Side-chain swaps in a nanobody against a UvrD-like helicase domain

A surface made largely of loops poses a mixed chemical problem: a binder must cover nonpolar side chains while finding partners for acidic groups and exposed backbone that would otherwise bond with water. The site considered here is such a surface, on a UvrD-like helicase C-terminal domain-containing protein from Actinomycetes, and the binder is a 124-residue nanobody. All structures and effects on binding described here are computed predictions, not laboratory measurements.

Target sequence: MAEAEPVIRAALPDANVPTSIRSTGVPVVHESVSELDSILDAWLAAHNEGIACVIGDPMFQSRPRVRSLTPELSKGLEFDLVVLIDPETFGTGIEGAVDRYVAMTRATQRLVILTSS

Starting nanobody: EVQLVESGGGLVQPGGSLRLSCAASGRTDDIKYMGWYRQAPGKGRELVAGINGGGTYKGYADSVKGRFTISRDNAKNTLYLQMNSLRPEDTAVYYCAFAKSRARAINEEGYDYWGQGTLVTVSS

Modelled complex:
């Protein structure tokens, strides 16, 4: 049987990543939303300090060192890790574009974009 | 705009089941998140279940996980909450709410449309 190579992950577009965050050297990683807990657990285990922020999961329960915020409430704050859930669902038009930009620019060390189907 | 009407509340014994419906009228093509809130007497509102516009990402509060199921029927433009194994602490007015922005839907202020509420009483 020809081995079926499952497409584990389609190439995720970077279209929602602002030019400025790409040019600052902050790494951007795209993953499935199913990886949220494993990504957070691995980051917390690898880092003794720093704060992560999850934006876009209204049901997310904050943990020690992991905040759940709206883009507006994150404004003026910085986080070592920012995880965005389905940023295209942040709304349409200018308001949505501003919310995505504000959220993406909060990351100082890593930005993770999670996509559901 | 969008109007939301809840139904399906009522009196039920502990361990019973109810299915809440939220019928939406108007244009819902820009809705990105939909949720069920509840408000027990003397308490604030809490989000107990949520679903994205595409129906592919669902979440539940810990207090209802495994007992409540959120779903949507796009053909009928209706949001559902199936509530099984009901307990007295589930007694509350249940509200559906629709948001144009998923990121803002963490807070009550981030929802654009609300229903009037439907009362669920769980009592022996």
């Amino acid at each position: 049987m020809a081995e079926a190579e499952p497409v584990i992950r389609a190439a995720l577009p970077d279209a929602n990543v602002p030019t400025s965050i790409r040019s600052t050297g902050v790494p951007v990683v795209h993953e499935s939303v199913s990886e949220l807990d494993s990504i957070l657990d691995a980051w917390l285990a690898a880092h003794n300090e720093g704060i992560a922020c999850v934006i876009g999961d209204p049901m997310f329960q904050s943990r020690p060192r992991v905040r759940s915020l709206t883009p507006e409430l994150s404004k003026g704050l910085e986080f070592d890790l920012v995880v965005l859930i389905d940023p295209e669902t942040f709304g349409t038009g200018i308001e949505g574009a501003v919310d995505r930009y504000v959220a993406m620019t909060r990351a100082t060390q890593r930005l993770v974009i999670l996509t559901s189907s | 705009e969008v109007q939301l009407v809840e139904s399906g509340g009522g009196l039920v014994q502990p361990g019973g089941s109810l299915r809440l419906s939220c019928a939406a009228s108007g244009r819902t093509d820009d809705i990105k998140y939909m949720g069920w809130y509840r408000q027990a007497p003397g308490k604030g509102r809490e989000l107990v279940a949520g679903i994205n516009g595409g129906g592919t990402y669902k979440g539940y509060a810990d207090s209802v996980k495994g007992r409540f199921t959120i779903s949507r029927d796009n053909a009928k433009n209706t949001l559902y909450l199936q509530m099984n194994s009901l307990r007295p602490e589930d007694t509350a007015v249940y509200y559906c709410a629709f948001a144009k922005s998923r990121a803002r839907a963490i807070n009550e202020e981030g929802y654009d449309y609300w229903g009037q509420g439907t009362l669920v009483t769980v009592s022996s």

Residues are numbered sequentially along each chain, not by an antibody scheme. Each round alters the running best, initially the starting nanobody, and is compared with it.

Round 1 makes the swap R104D in CDR3, and the result is a large predicted loss. Binder Arg104 forms salt bridges with target Glu95 and Asp99, whereas the aspartate variant cannot be placed reliably on the target. Reversing the charge probably turns attraction to this acidic patch into repulsion. Arginine stays.

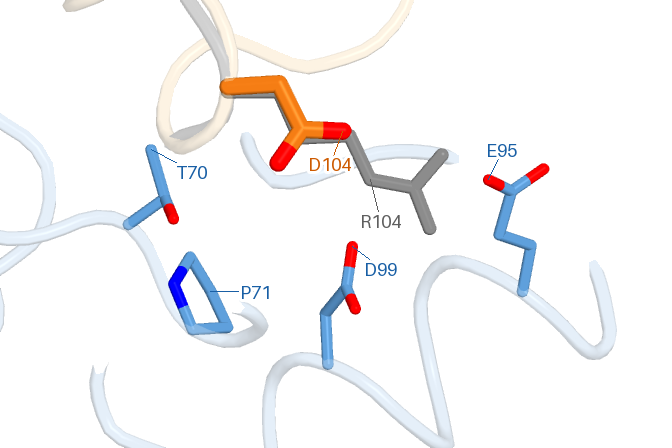
R104D beside target Thr70, Pro71, Glu95 and Asp99, with the old side chain gray, the new one orange and target residues blue. Only one of the repeated predictions is pictured each time, with dashes for its possible hydrogen bonds; only those that persist from model to model count as bonds in the text.

Round 2 tries Y33W in CDR1, which is expected to help. Binder Tyr33 rests against target Pro58; tryptophan keeps that contact and also reaches target Met59. Its broader ring plausibly covers this nonpolar patch better, although binder Tyr57 loses its packing against target Val33 and Asp57. The Trp33 design becomes the running best.

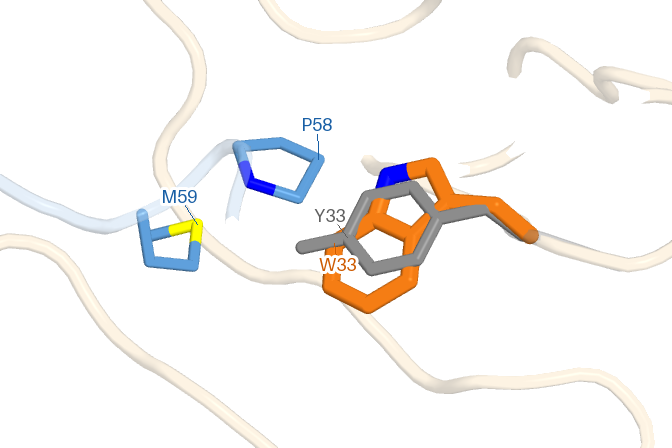
Y33W with target Pro58 and Met59.

In round 3, W33Q is predicted to diminish binding. Glutamine still meets target Pro58 but gives up Met59, while binder Tyr57 regains its packing against target Asp57. A flexible, polar amide seems a poor substitute for a flat aromatic face against proline, and Trp33 is retained.

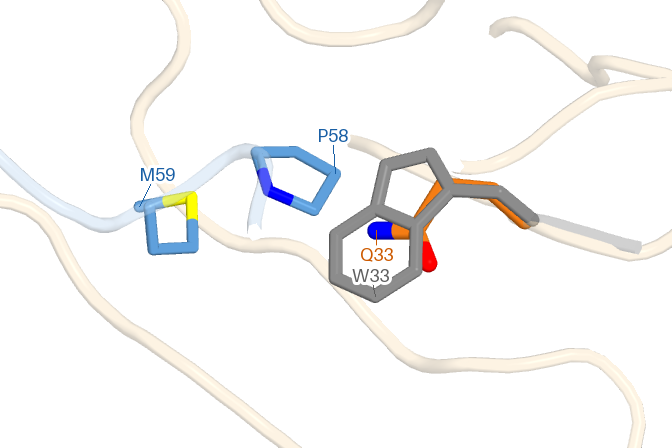
W33Q with target Pro58 and Met59.

Round 4 introduces A103S in CDR3, for a predicted loss. Serine lies against target Pro71 and Phe90 just as alanine does, and the binder even adds packing elsewhere, so the contacts alone do not explain the result. One possibility is that the hydroxyl pays a price for leaving water to sit among nonpolar rings. The binder keeps Ala103.

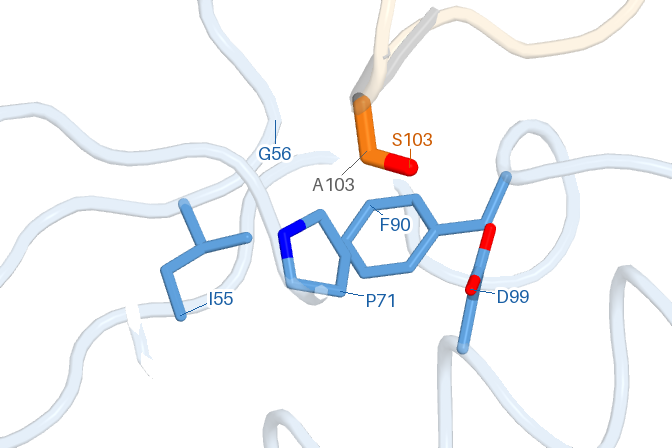
A103S among target Ile55, Gly56, Pro71, Phe90 and Asp99.

Round 5, T56S in CDR2, leaves predicted binding essentially unchanged. Binder Thr56 hydrogen-bonds to target Ser116 and sits against both Ser116 and Ser117. Serine preserves the bond without the packing, which suggests that the threonine methyl group contributes little. The swap is not carried forward.

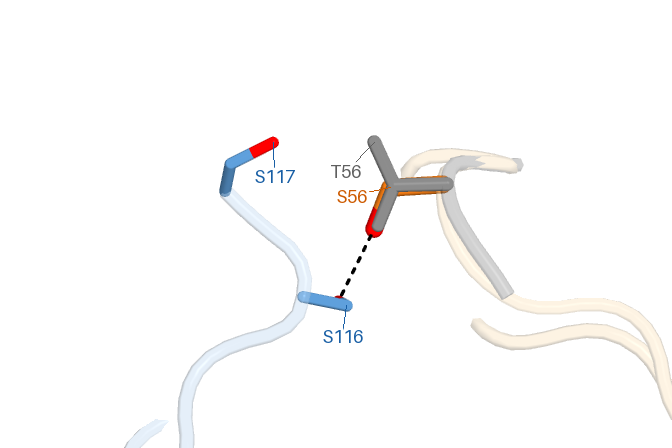
T56S next to target Ser116 and Ser117.

The swap in round 6 is A105F in CDR3, and it is expected to hurt considerably. In the running best, binder Ala105 only grazes target Pro58; with phenylalanine, no dependable complex emerges. There may be too little room for a ring here, since a light contact need not mean that empty space lies nearby. Alanine remains.

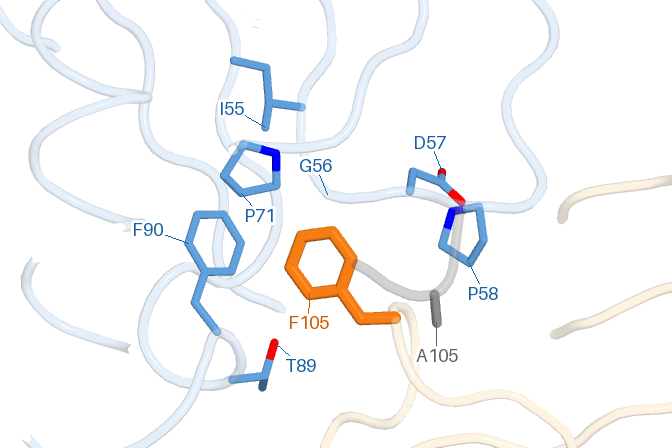
A105F with nearby target residues including Pro58, Pro71, Thr89 and Phe90.

Round 7 tests A103R and gives a large predicted loss. Binder Ala103 nestles against target Pro71 and Phe90, but the arginine variant has no trustworthy bound arrangement from which to read contacts. Together with the serine result, this suggests that the position needs a small, nonpolar side chain, despite the target's nearby acids. The swap is discarded.

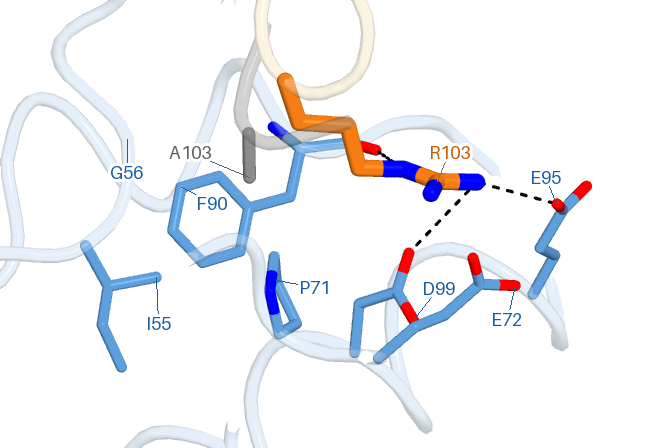
A103R with target residues including Pro71, Phe90, Glu95 and Asp99.

In round 8, G50V in CDR2 is predicted to diminish binding sharply. Binder Gly50 makes only glancing contact with target Met59, and the valine variant's position on the target is uncertain. A branched side chain could crowd the interface or disturb the nanobody's own structure where glycine fits easily. Gly50 is kept.

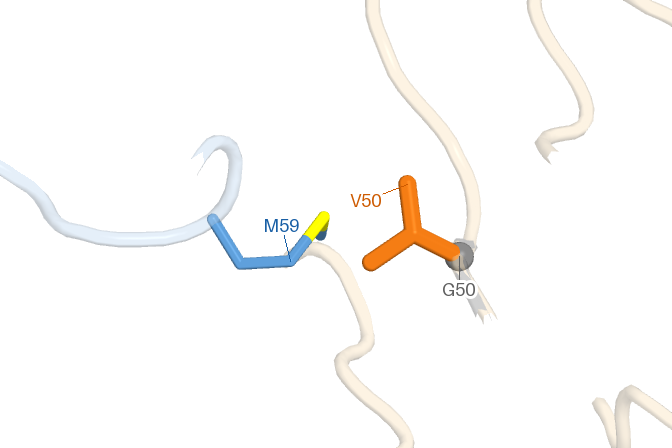
G50V near target Met59, with the variant superimposed on the earlier design's pose.

Round 9 combines K100R, R104L and I106A in CDR3, for a large predicted loss. Beforehand, binder Lys100 skims target Thr89, Phe90 and Gly91, binder Arg104 pairs with target Glu95 and Asp99, and binder Ile106 lies against target Pro58, Leu69 and Thr70. The variant yields no reliable complex. Losing both charge pairing and nonpolar bulk is a plausible cause, but the blame cannot be divided among the swaps. None is kept.

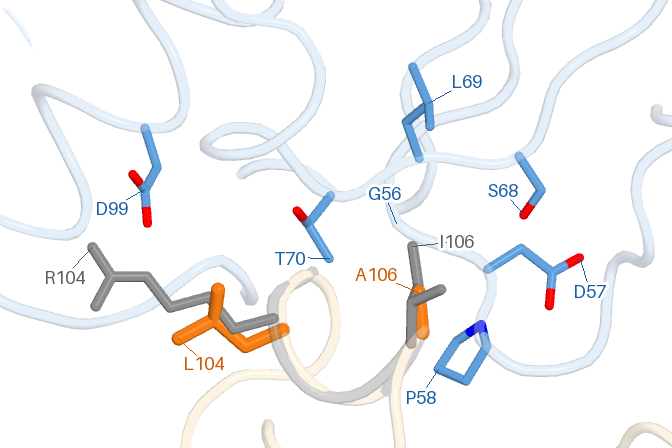
I106A and R104L with target residues including Pro58, Leu69, Thr70 and Asp99.

Round 10 brings together K32Q in CDR1, G59S in CDR2 and I106T in CDR3, a set expected to hurt greatly. Binder Gln32 maintains the lysine's contact with target Thr89. Binder Ser59 hydrogen-bonds to target Asp57 and presses against target Met59, which glycine only brushes. Binder Thr106, however, keeps target Pro58 and Thr70 while losing Leu69. Elsewhere, binder Trp33 leaves target Met59, and binder Arg102 loses its contact with target Pro58 and its backbone bond to target Thr89. These losses may outweigh the new contacts, including added packing by binder Tyr57, though no swap is isolated. The running best stands.

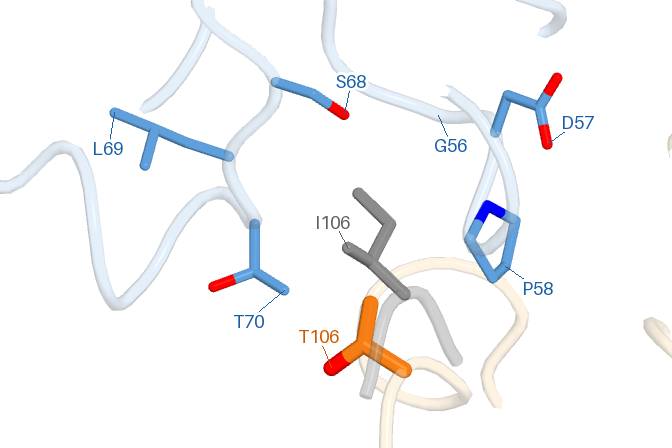
I106T with target residues including Pro58, Leu69 and Thr70.

Round 11 applies T56D, R104S and N107S, and the predicted loss is large. Binder Asp56 hydrogen-bonds to target Ser117 in place of the threonine's bond to Ser116. Binder Ser104 merely grazes target Thr70, with the salt bridges gone, and binder Ser107 loses the asparagine's faint contacts with target Thr70 and Leu73. Removal of the positive charge is a reasonable suspect given round 1, but the other swaps may contribute. All three are dropped.

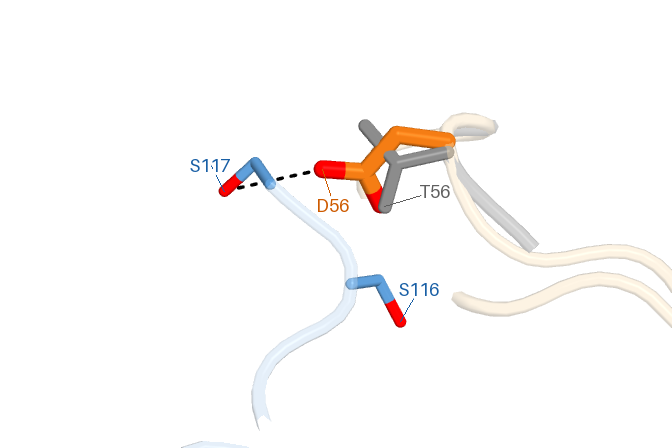
T56D next to target Ser116 and Ser117.

Round 12 applies T56D, I106Y and N107Y, which together are predicted to boost binding. Binder Tyr106 preserves the isoleucine's contacts with target Pro58, Leu69 and Thr70, adds packing against target Asp57, and hydrogen-bonds to the target backbone at Gly56, Asp57 and Leu69. Tyrosine may suit this spot because its ring covers nonpolar surface while its hydroxyl satisfies exposed backbone. Binder Tyr107 settles against target Leu73, which asparagine scarcely reaches, and binder Asp56 bonds to both the side chain and backbone of target Ser117.

The surroundings adjust too. Binder Asn52 gains a hydrogen bond to target Ser116 and binder Tyr57 regains packing against target Val33 and Asp57, while binder Trp33 loses target Met59 and binder Leu47 and Arg102 lose target Pro58. Credit belongs to the combination, and all three swaps enter the running best.

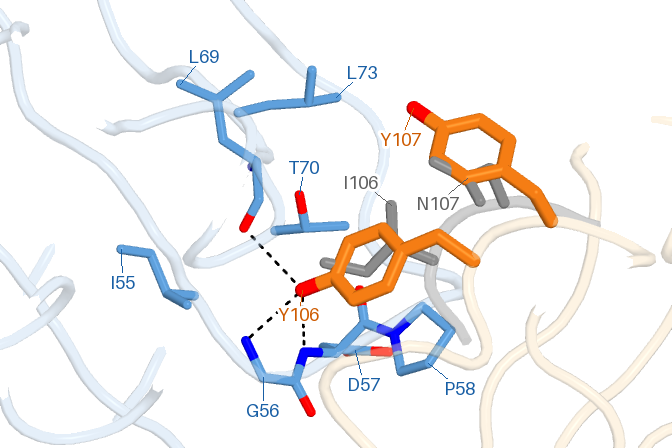
I106Y and N107Y with target residues including Gly56, Asp57, Pro58, Leu69 and Leu73.

Round 13 alters CDR2 with D56H, Y57F and G59D, and is expected to hurt severely. In the running best, binder Asp56 bonds to target Ser117, and binder Tyr57 lies against target Val33, Asp57 and Ile85 while hydrogen-bonding to that aspartate. The variant cannot be positioned with confidence. It lacks the tyrosine hydroxyl and puts an acid where binder Gly59 brushes target Met59; either change, or the histidine, could be responsible. The set is rejected.

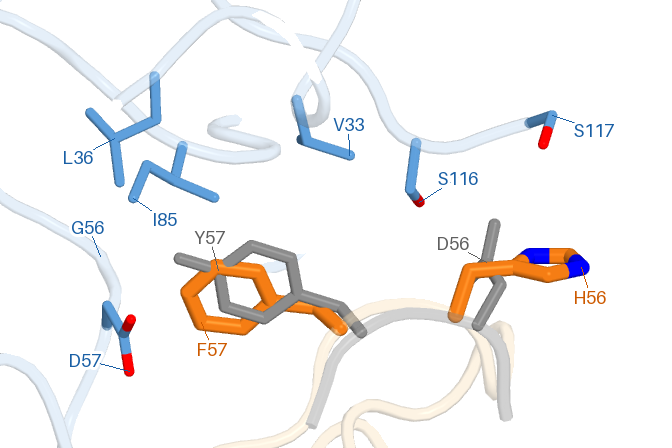
Y57F and D56H superimposed on the earlier design's pose, with target residues including Val33, Asp57, Ile85 and Ser117.

Round 14 makes the swap W33L, with a large predicted loss. Tryptophan and leucine both contact target Pro58, so the local contacts explain little, although binder Arg102 loses a backbone bond to target Phe90. Taken with the tyrosine and glutamine variants, the result suggests that a broad aromatic ring matters more than hydrophobicity alone. Trp33 stays.

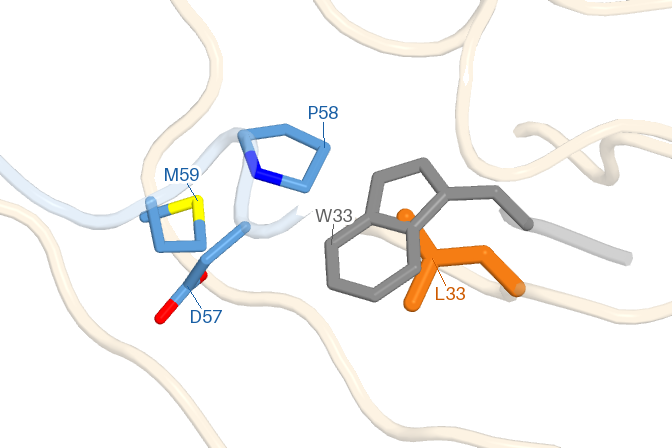
W33L with target Asp57, Pro58 and Met59.

In round 15, R104G is predicted to diminish binding. Binder Arg104 at this stage forms a salt bridge with target Asp99, whereas glycine makes no lasting contact. Binder Ser101 also loses its hydrogen bond to the backbone of target Phe90. Since no negative charge is introduced, the result suggests that arginine is useful in its own right, though glycine may also loosen the loop. Arg104 is retained.

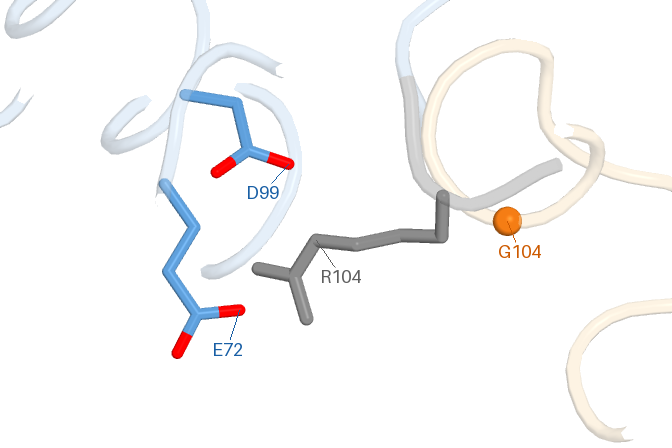
R104G with target Glu72 and Asp99.

Round 16 tests R102S in CDR3 and yields a predicted gain. Binder Arg102 reaches target Gly56, forms a salt bridge with target Asp86, and makes backbone-to-backbone bonds with target Thr89 and Phe90. Serine concentrates on target Thr89, keeping the packing and backbone pairing there and adding hydrogen bonds to its side chain and backbone. Binder Asp56 also gains a bond to target Ser116, while binder Ala103 loses a backbone bond to target Phe90 and contact with target Asp99. Short, local bonds may be worth more here than a salt bridge that requires immobilizing and dehydrating a long side chain. Ser102 joins the running best.

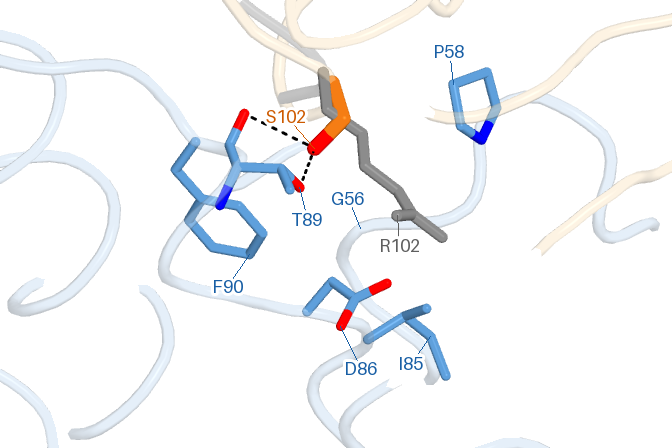
R102S with target residues including Gly56, Asp86, Thr89 and Phe90.

Round 17 tries S102W, which is expected to hurt substantially. Binder Ser102 is closely hydrogen-bonded to target Thr89, and the tryptophan variant finds no convincing placement. The rigid ring probably fails to fit a space that accepts a small serine or a flexible arginine, and it removes the hydroxyl as well. Serine is kept.

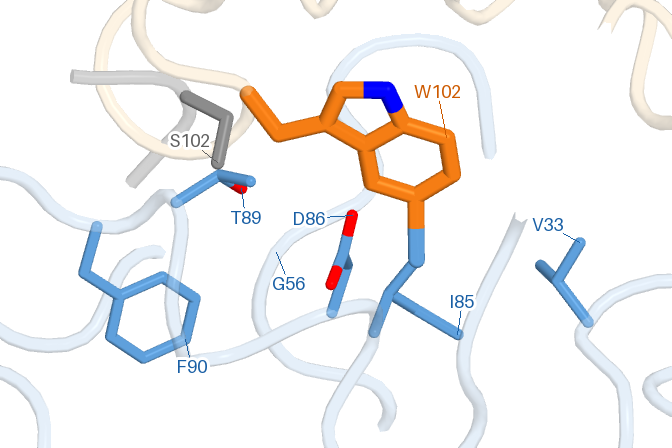
S102W with target residues including Ile85, Asp86, Thr89 and Phe90.

The best design overall comes from round 16 and carries Y33W, T56D, R102S, I106Y and N107Y. It shows a large predicted gain over the starting nanobody, and its interface is modelled with confidence.

Final nanobody: EVQLVESGGGLVQPGGSLRLSCAASGRTDDIKWMGWYRQAPGKGRELVAGINGGGDYKGYADSVKGRFTISRDNAKNTLYLQMNSLRPEDTAVYYCAFAKSSARAYYEEGYDYWGQGTLVTVSS

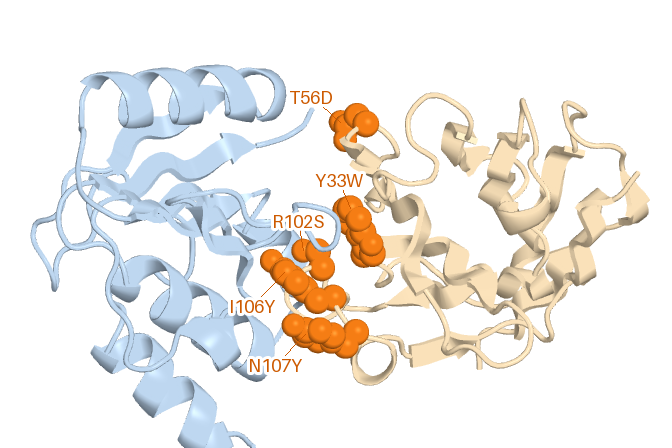
The whole final complex, with the target pale blue, the binder pale orange and side chains that differ from the start shown as orange spheres.

Against this target, the predictions favor an interface led by CDR3. They prefer a small hydrogen-bonding serine at binder position 102 for target Thr89, a small nonpolar alanine at 103 against target Pro71 and Phe90, and a positively charged arginine at 104 facing target Glu95 and Asp99. Binder Tyr106 bonds to the target's exposed backbone, binder Tyr107 covers target Leu73, and binder Asp56 engages target Ser116 and Ser117, although these three are supported only as a group. In CDR1, tryptophan at binder position 33 is the best tested partner for target Pro58. Binder Tyr57 supplies packing and a hydrogen bond to target Asp57, but is never varied alone.

The predictions disfavor added bulk at binder positions 50 and 105, tryptophan at 102, polar or long side chains at 103, removal or reversal of the charge at 104, and nonaromatic replacements at 33. Overall, they favor aromatic rings over the target's nonpolar patches, positive charge at its acidic helix, and small residues where the two chains appear to leave little room.